The target is RuvA, a subunit of the Holliday junction branch migration complex, from Campylobacterales.

Target sequence: MIIALEGEVVHKEPTLIHLKLPTGITYLVHISLNCSAAIDGKSVKLHTTQIFKEDNQSLYGFVERDEKEIFDRVIRITGIGPSTALAIFSTFKPEDFAAAVMAQDVTAIKGVPGIGPKSAKRLLVELGDFNLQSEAATGAGASRHEAALALESLGFKKERIQKVLATCKAETTEALIKEALKKLT

Starting binder: GLSEEEFKKLLEEWGAYMKEKFEDYYRRKEASGDEDADAFEQEADVLLRQAGFLYEAELEYERRFLQ

In silico complex, binder last:
Amino acid sequence: MIIALEGEVVHKEPTLIHLKLPTGITYLVHISLNCSAAIDGKSVKLHTTQIFKEDNQSLYGFVERDEKEIFDRVIRITGIGPSTALAIFSTFKPEDFAAAVMAQDVTAIKGVPGIGPKSAKRLLVELGDFNLQSEAATGAGASRHEAALALESLGFKKERIQKVLATCKAETTEALIKEALKKLT
Amino acid sequence: GLSEEEFKKLLEEWGAYMKEKFEDYYRRKEASGDEDADAFEQEADVLLRQAGFLYEAELEYERRFLQ
């Protein structure tokens, strides 16, 4: 099982690279557009997920571990394959995806190429109970969770809170609560 | 090469084509249920690779004309 690769980029497309290891082995690695933009040199280190099919193997690469962790969860969802899951990170940063899931924002999820209305709803059902922020997004994610709890204690409905917080740009708990209250009232 | 207006029109036409392709893909996939999942995944890979090249062309337009 290949869980990470480090090597030289010898071929690059918007959503894939060929990564040559010092051993001389070259791997084709599928990457998101955000990952592609982040590769600014010849040498790169990627976290990887290896997918085994009956007659093929594929590698998917991520600069950040939290992207890999979300990807690994998403590909388990019926109707969402690896290529479509990777497109999430072409559309969203991890924290913005987590916020869209918290808000149950079907429209935002449908904005991912390859995710239609049925798959978007299925994704939100399957991920609605996951704590996407606890380990991967320790700063902004934790603040959003704390703000959501505080707003709940003030009497606002969870669904309404999640939608509003997804649109907020503040990064601290206090600033998030202040920004959200302006939108809730 | 192309003028700014010609390049912009090309990108708009290419974008509309990709949008139609993804909408057709969604409808067919939903109608199939979970049948032919590998074939739909391969089609998604092709479409997303094509969308990636369109994204790169959009960046080139911005670099040339919008600075």
């Amino acid at each position: 099982m290949i869980i990470a690769l480090e090597g030289e980029v010898v071929h690059k497309e918007p959503t894939l690279i060929h990564l040559k290891l010092p051993t001389g082995i070259t791997y084709l690695v599928h990457i998101s557009l955000n990952c592609s933009a982040a590769i600014d040199g010849k040498s790169v280190k990627l976290h990887t997920t290896q997918i085994f099919k009956e007659d093929n193997q594929s590698l998917y690469g991520f600069v950040e571990r939290d992207e890999k962790e979300i990807f690994d969860r998403v590909i388990r969802i019926t109707g969402i394959g690896p290529s479509t899951a990777l497109a999430i990170f072409s559309t969203f940063k991890p924290e913005d995806f987590a916020a869209a899931v918290m808000a149950q924002d079907v429209t935002a999820i449908k904005g991912v190429p390859g995710i239609g209305p049925k798959s978007a709803k299925r994704l939100l059902v399957e991920l609605g109970d996951f704590n996407l922020q606890s380990e991967a997004a320790t700063g902004a994610g934790a603040s959003r969770h704390e703000a959501a709890l505080a707003l709940e204690s003030l009497g606002f409905k969870k669904e309404r809170i999640q939608k509003v917080l997804a649109t907020c740009k503040a990064e601290t708990t206090e600033a998030l609560i202040k920004e959200a209250l302006k939108k809730l009232t | 090469g192309l003028s700014e207006e010609e390049f912009k029109k090309l990108l708009e036409e290419w974008g509309a084509y990709m949008k139609e392709k993804f909408e057709d893909y969604y409808r067919r996939k939903e109608a199939s249920g979970d049948e032919d999942a590998d074939a739909f995944e391969q089609e998604a890979d092709v479409l997303l690779r094509q969308a990636g090249f369109l994204y790169e062309a959009e960046l080139e337009y911005e670099r040339r004309f919008l600075q």

Every structure here, like every gain or loss in binding, is computed rather than measured.

Does R49N strengthen the binder's hold on the target? R49, on the binder's second helix, forms a salt bridge with the target's E13. No, predicted binding gets weaker, and the starting design remains the running best. The variant has no reliable placement on the target, but a short, neutral asparagine presumably cannot replace arginine's pairing of charges.

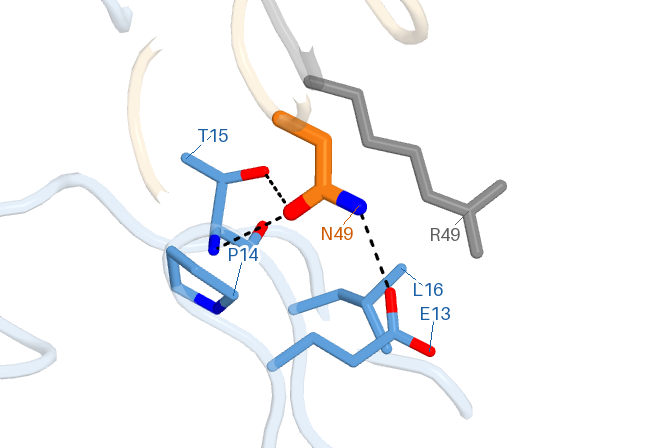
R49N beside target residues E13, P14, T15 and L16, with the old side chain gray, the new one orange and the target's residues blue. Here and below, any dashes link polar atoms that lie close in one sampled model; a bond that most other predictions lack is treated as absent in the text.

Is binding better after A44M and L48Y, or not? On the second helix, A44 only grazes the target's T84, while L48 rests against its S83, A87 and P113. Far better, by prediction, and this becomes the running best. M44 lies across the target's S83, T84 and G114. Y48 meets target residues T15, L86 and A87 and hydrogen bonds to S90 and the backbone of I31. Elsewhere, the binder's E30 gains contact with target G116 and S119, and its D34 with target T78. The larger side chains probably fill empty space, though neither swap can take the credit alone.

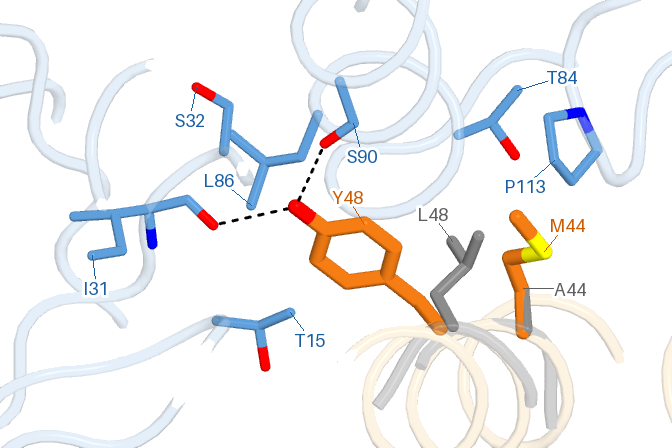
L48Y and A44M among target residues including T15, I31, T84, L86 and S90.

What's the likely effect of E30Q with M44V? E30, on the first helix, hydrogen bonds to the target's backbone at G116, K118 and S119, and M44 covers target S83, T84 and G114. Likely a large loss in binding, so both are dropped. No clear binding arrangement emerges. Removing a negative charge and shortening the methionine could each contribute.

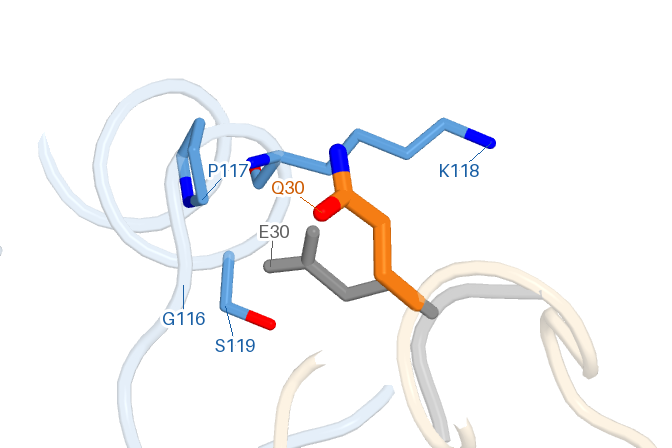
E30Q, overlaid on the earlier design's pose, beside target residues G116 to S119.

Do Y26H and R49N together tighten the hold? The binder's Y26 lies along target I115, G116 and P117, and R49 pairs with target E13. No, modelled binding weakens. H26 keeps I115 and G116 but loses P117, while N49 trades the salt bridge for a hydrogen bond to the target's T15. Since R49N is unfavorable alone in the starting design, the histidine is not necessarily to blame.

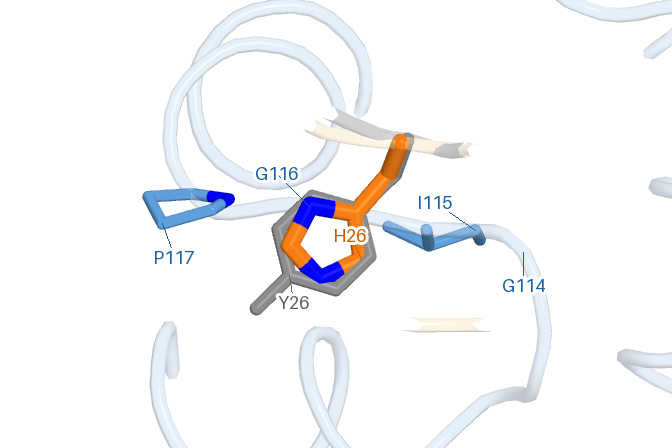
Y26H against target residues G114 to P117.

Is binding better after F22M and E30K, or not? Both sit on the first helix, F22 touching the target's P113 and E30 gripping the same loop around K118. It's predicted to be much worse, with no dependable pose. A lysine facing the target's K118 may be repelled, although this step cannot separate that from the loss of the ring at binder position 22.

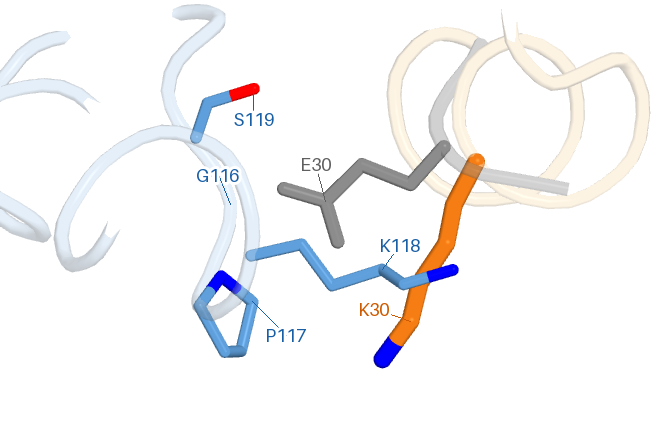
E30K, placed on the earlier design's pose, near target residues G116 to S119.

What's the likely effect of E30N alone? It replaces the glutamate bonded to the target's G116, K118 and S119 with a shorter, neutral amide. Likely a steep drop in binding. The variant cannot be placed with confidence, so the reason is an inference: asparagine can still make hydrogen bonds, which points to missing charge or missing reach.

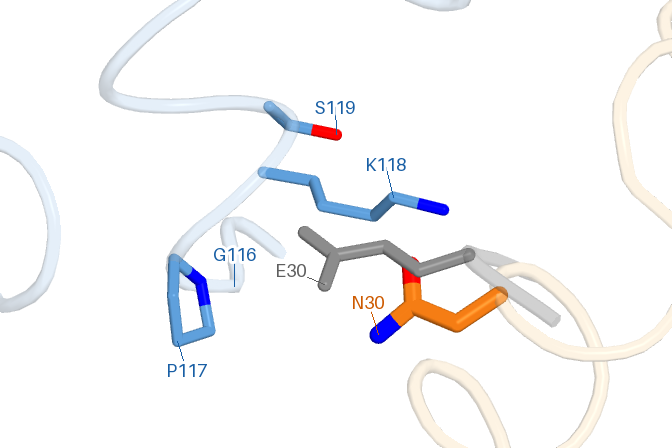
E30N, superimposed on the earlier design's pose, with target residues G116 to S119.

Does pairing E41H with R49Q strengthen the grip? The binder's E41 sits against target G81 and P82 and hydrogen bonds to the backbone of S83, while R49 bridges to target E13. No, computed binding falls sharply, and the complex's geometry is uncertain. A carboxylate suits the exposed backbone NH groups at the start of a helix, where S83 lies, and histidine may serve poorly there. Either lost charge could matter.

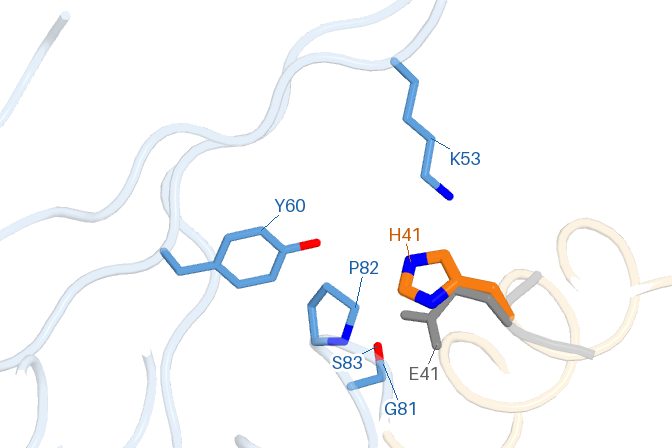
E41H, set on the earlier design's pose, among target residues K53, Y60, G81, P82 and S83.

Is binding better after E30D, or not? This shortens the binder's glutamate, with its hydrogen bonds to target G116, K118 and S119, by one carbon. Better, yes, in the prediction, and D30 joins the running best. It rests against the target's K118 and makes a backbone hydrogen bond with it, while the binder's F22 picks up target G114. Aspartate is about the size of asparagine, so negative charge near K118 is probably what separates them. The contacts don't clearly explain why it beats glutamate.

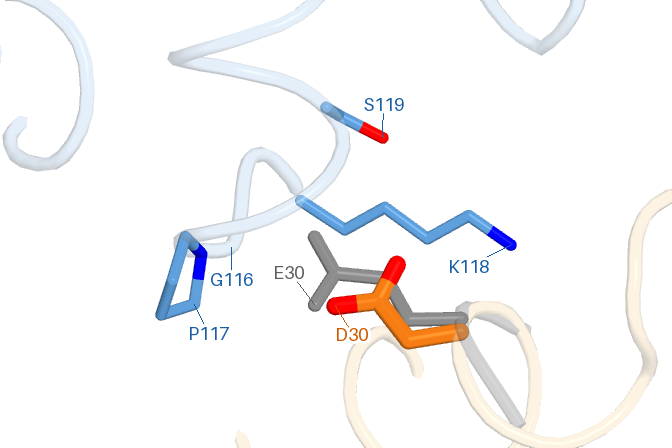
E30D next to target residues G116, P117, K118 and S119.

What's the likely effect of D45E with Y48F? The binder's D45 hydrogen bonds to target S83, and Y48 to target S90 and the backbone of I31. Likely a gain in binding, and both swaps enter the running best. E45 merely brushes the target's H30 and S83, while F48 nestles against its T15, L86, A87 and S90. The binder's Y26 adds contact with target G114, and E41 a hydrogen bond to the side chain of target S83. The tyrosine hydroxyl seems dispensable, but either swap could be behind the gain.

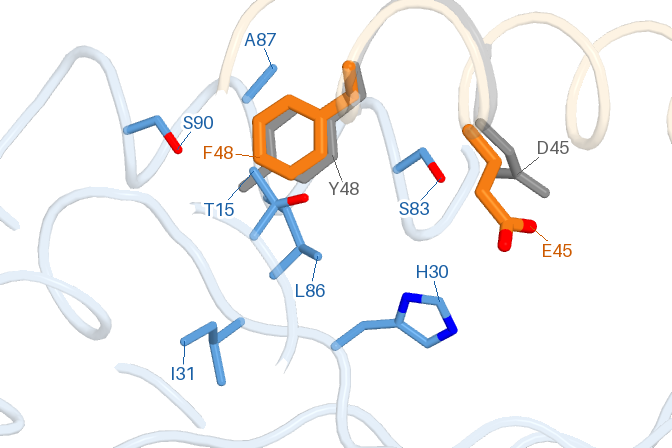
Y48F and D45E with target residues including T15, H30, S83, L86, A87 and S90.

Do R49I and E56D improve the hold? R49 now touches the target's L16 as well as pairing with E13, and the binder's E56 leans on target P14. No, binding is predicted to be far weaker, and no trustworthy pose results. Isoleucine cannot form a salt bridge, and the shorter aspartate may not reach P14.

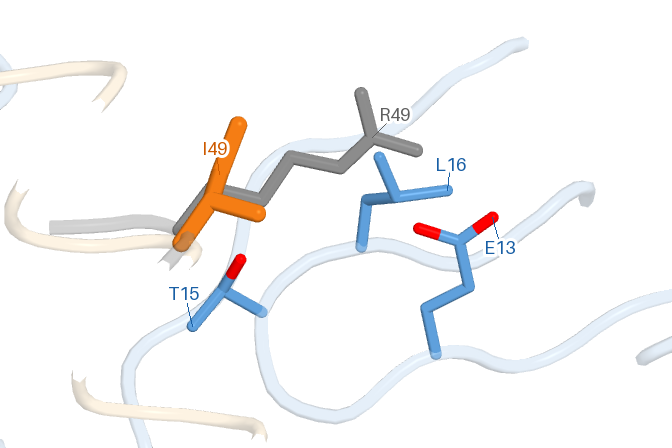
R49I beside target residues E13, T15 and L16.

Is binding better after D30Q, or not? In the running best, D30 lies against the target's K118. It's much worse in the model, which leaves the binder's placement unresolved. Both neutral amides have now fared badly as single swaps, while acids of matching lengths do well. That suggests charge matters more than reach here.

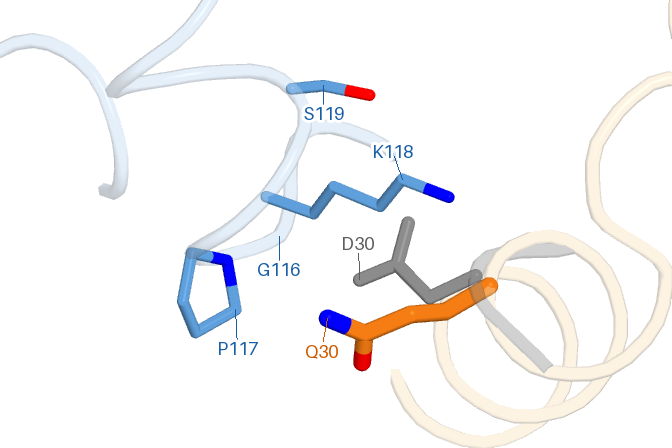
D30Q, overlaid on the earlier design's pose, by target residues G116 to S119.

What's the likely effect of Y25V and Y55F? The binder's Y25 touches target G114, and Y55, on the other helix, touches target L33. Likely a loss in binding. F55 still meets L33, but V25 makes no lasting contact, and the binder's K29 loses a hydrogen bond to target S119. The shortened residue at 25 is the more obvious suspect, though neither swap is tested alone.

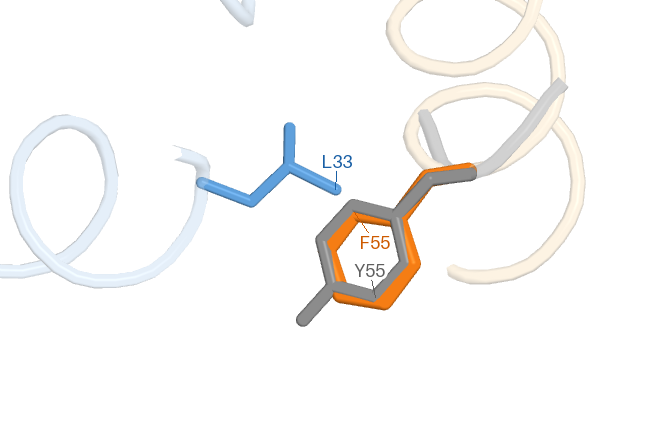
Y55F beside target L33, with the old binder laid onto the new pose.

Does E41S with Y55M make for a firmer hold? E41 contacts the target's G81 and P82 and bonds to both the backbone and side chain of S83, while Y55 rests on target L33. No, expected binding drops a long way. With no reliable structure to inspect, one plausible reading is that serine lacks the charge and reach to engage S83. Losing the ring at 55 may add to the cost.

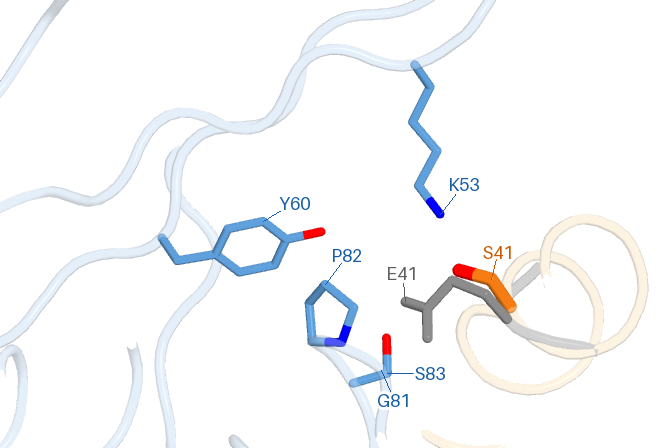
E41S, placed on the earlier design's pose, with target residues K53, Y60, G81, P82 and S83.

Is binding better after R49Y, or not? This puts an aromatic ring in place of the arginine that pairs with target E13 and touches L16. It's predicted to be far worse. Y49 does touch E13 and hydrogen bonds to it, but the L16 contact goes, as does the bond from the binder's K29 to target S119. A neutral hydrogen bond is apparently a poor substitute for a positive charge opposite E13.

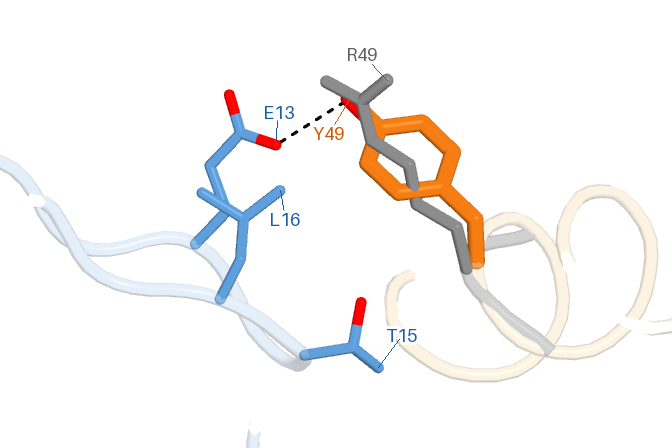
R49Y facing target residues E13, T15 and L16.

What's the likely effect of M44F? The binder's methionine spans target S83, T84 and G114. Likely a large loss in binding. F44 keeps those neighbors and adds the target's A87 and P113, and the binder's E41 gains contact with S83. However, the binder's K29, D30 and R49 lose their contacts with target S119, K118 and L16, respectively. The rigid ring may nudge the binder out of position, gaining locally at the expense of the wider interface.

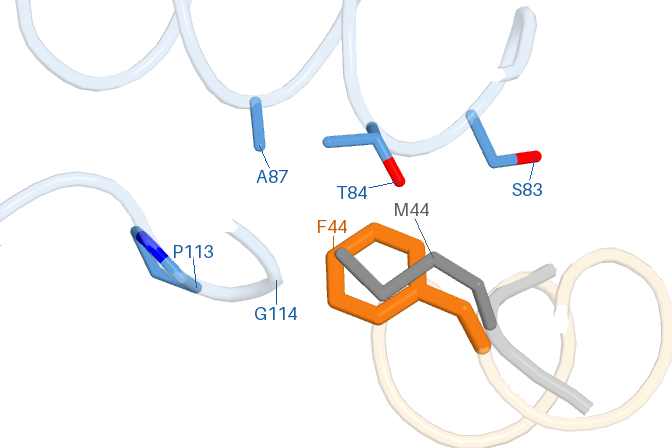
M44F among target residues S83, T84, A87, P113 and G114.

Does M44F strengthen the hold when combined with Y25F? In the running best, Y25 and M44 both touch the target's G114, with M44 also covering S83 and T84. No, computed binding is again far weaker. F44 makes the same contacts as in the previous step, and F25 hardly reaches G114. The binder's Y26 comes away from target I115 and P117, and K29 from target S119. Removing the nearby hydroxyl does not seem to make room for the ring.

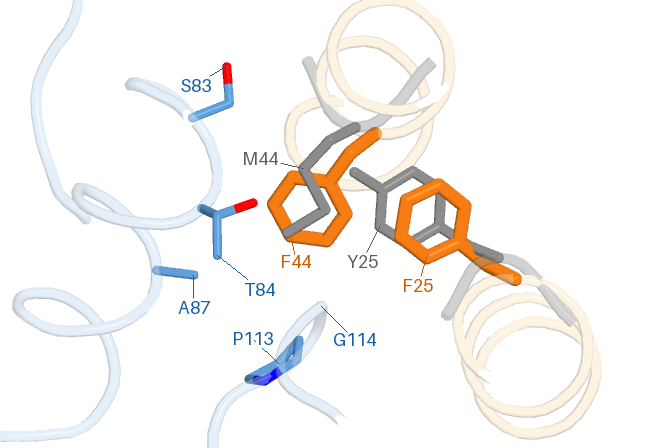
M44F and Y25F with target residues S83, T84, A87, P113 and G114.

Is binding better after F48A and F53Y, or not? The binder's F48 sits among target T15, L86, A87 and S90, and its F53 lies on target E13 and P14. It's much worse by prediction, and no convincing pose is found. Alanine probably leaves a gap where the ring was, though the hydroxyl added at 53 could share the blame.

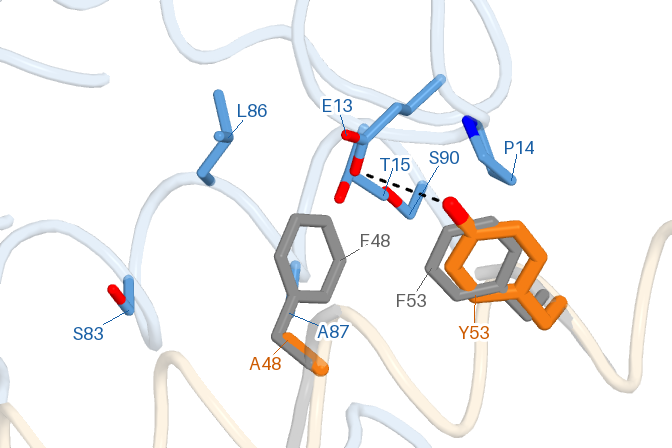
F48A and F53Y with target residues including E13, P14, T15, L86, A87 and S90.

What's the likely effect of Y26D with E41D? Y26 runs along the target loop from G114 to P117, and E41 engages target G81, P82 and S83. Likely a loss in binding, so the running best stands. D26 hydrogen bonds to the target's backbone at G114 and I115 but gives up P117. D41 keeps target G81 and the S83 backbone, losing P82 and the bond to the S83 side chain. The binder's K29 also lets go of target S119. The new hydrogen bonds apparently don't repay the lost contacts.

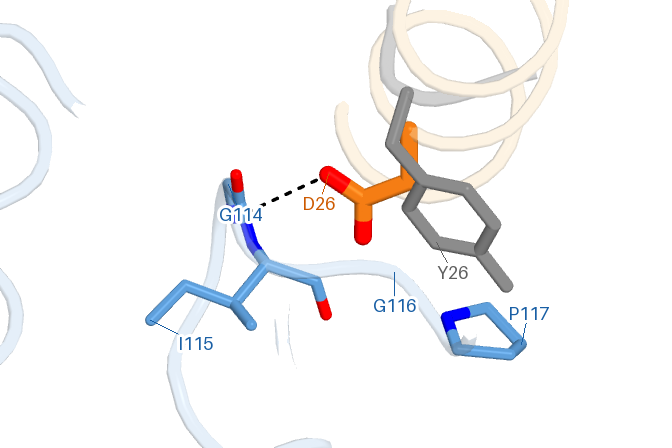
Y26D along target residues G114 to P117.

The best design overall is the one reached with D45E and Y48F. It differs from the start by E30D, A44M, D45E and L48F, has a confidently modelled interface, and is predicted to bind far better.

Final binder: GLSEEEFKKLLEEWGAYMKEKFEDYYRRKDASGDEDADAFEQEMEVLFRQAGFLYEAELEYERRFLQ

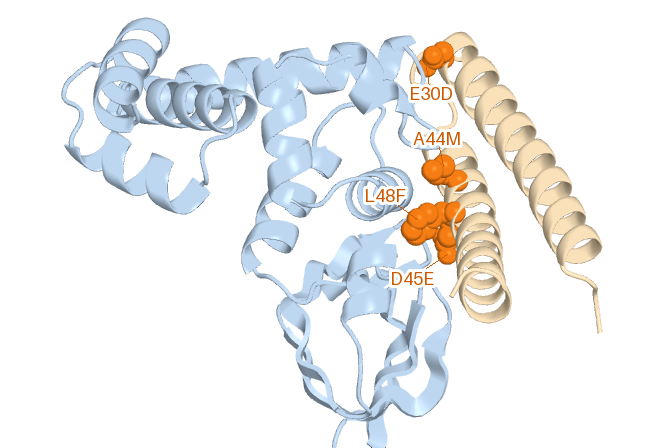
The whole final complex, with the target pale blue, the binder pale orange and the side chains that differ from the start as orange spheres.

So what does this target want from a binder? The predictions most clearly favor complementary charges: an acid at binder position 30 beside the target's K118, preferably aspartate, and arginine at 49 opposite the target's E13. They also favor flexible methionine at 44, across target S83, T84 and G114, and an aromatic ring at 48, against target T15, L86, A87 and S90. Phenylalanine serves there without a hydroxyl, although 48 only ever changes alongside another position.

Paired swaps give more tentative support for keeping the binder's E41 at target G81 to S83, and its aromatic F22, Y25 and Y26 along the target loop from P113 to P117. The same goes for the binder's F53 and E56 at target P14, and Y55 at target L33. The binder's E45 makes little contact, and its own contribution is unclear.

The predictions argue against neutral amides at 30, and probably lysine too, against uncharged replacements at 49, and against phenylalanine at 44. Trimming the side chains at 25, 26, 41 or 48 also looks risky. Above all, they favor a side chain that fits its own patch while leaving the rest of the interface in place.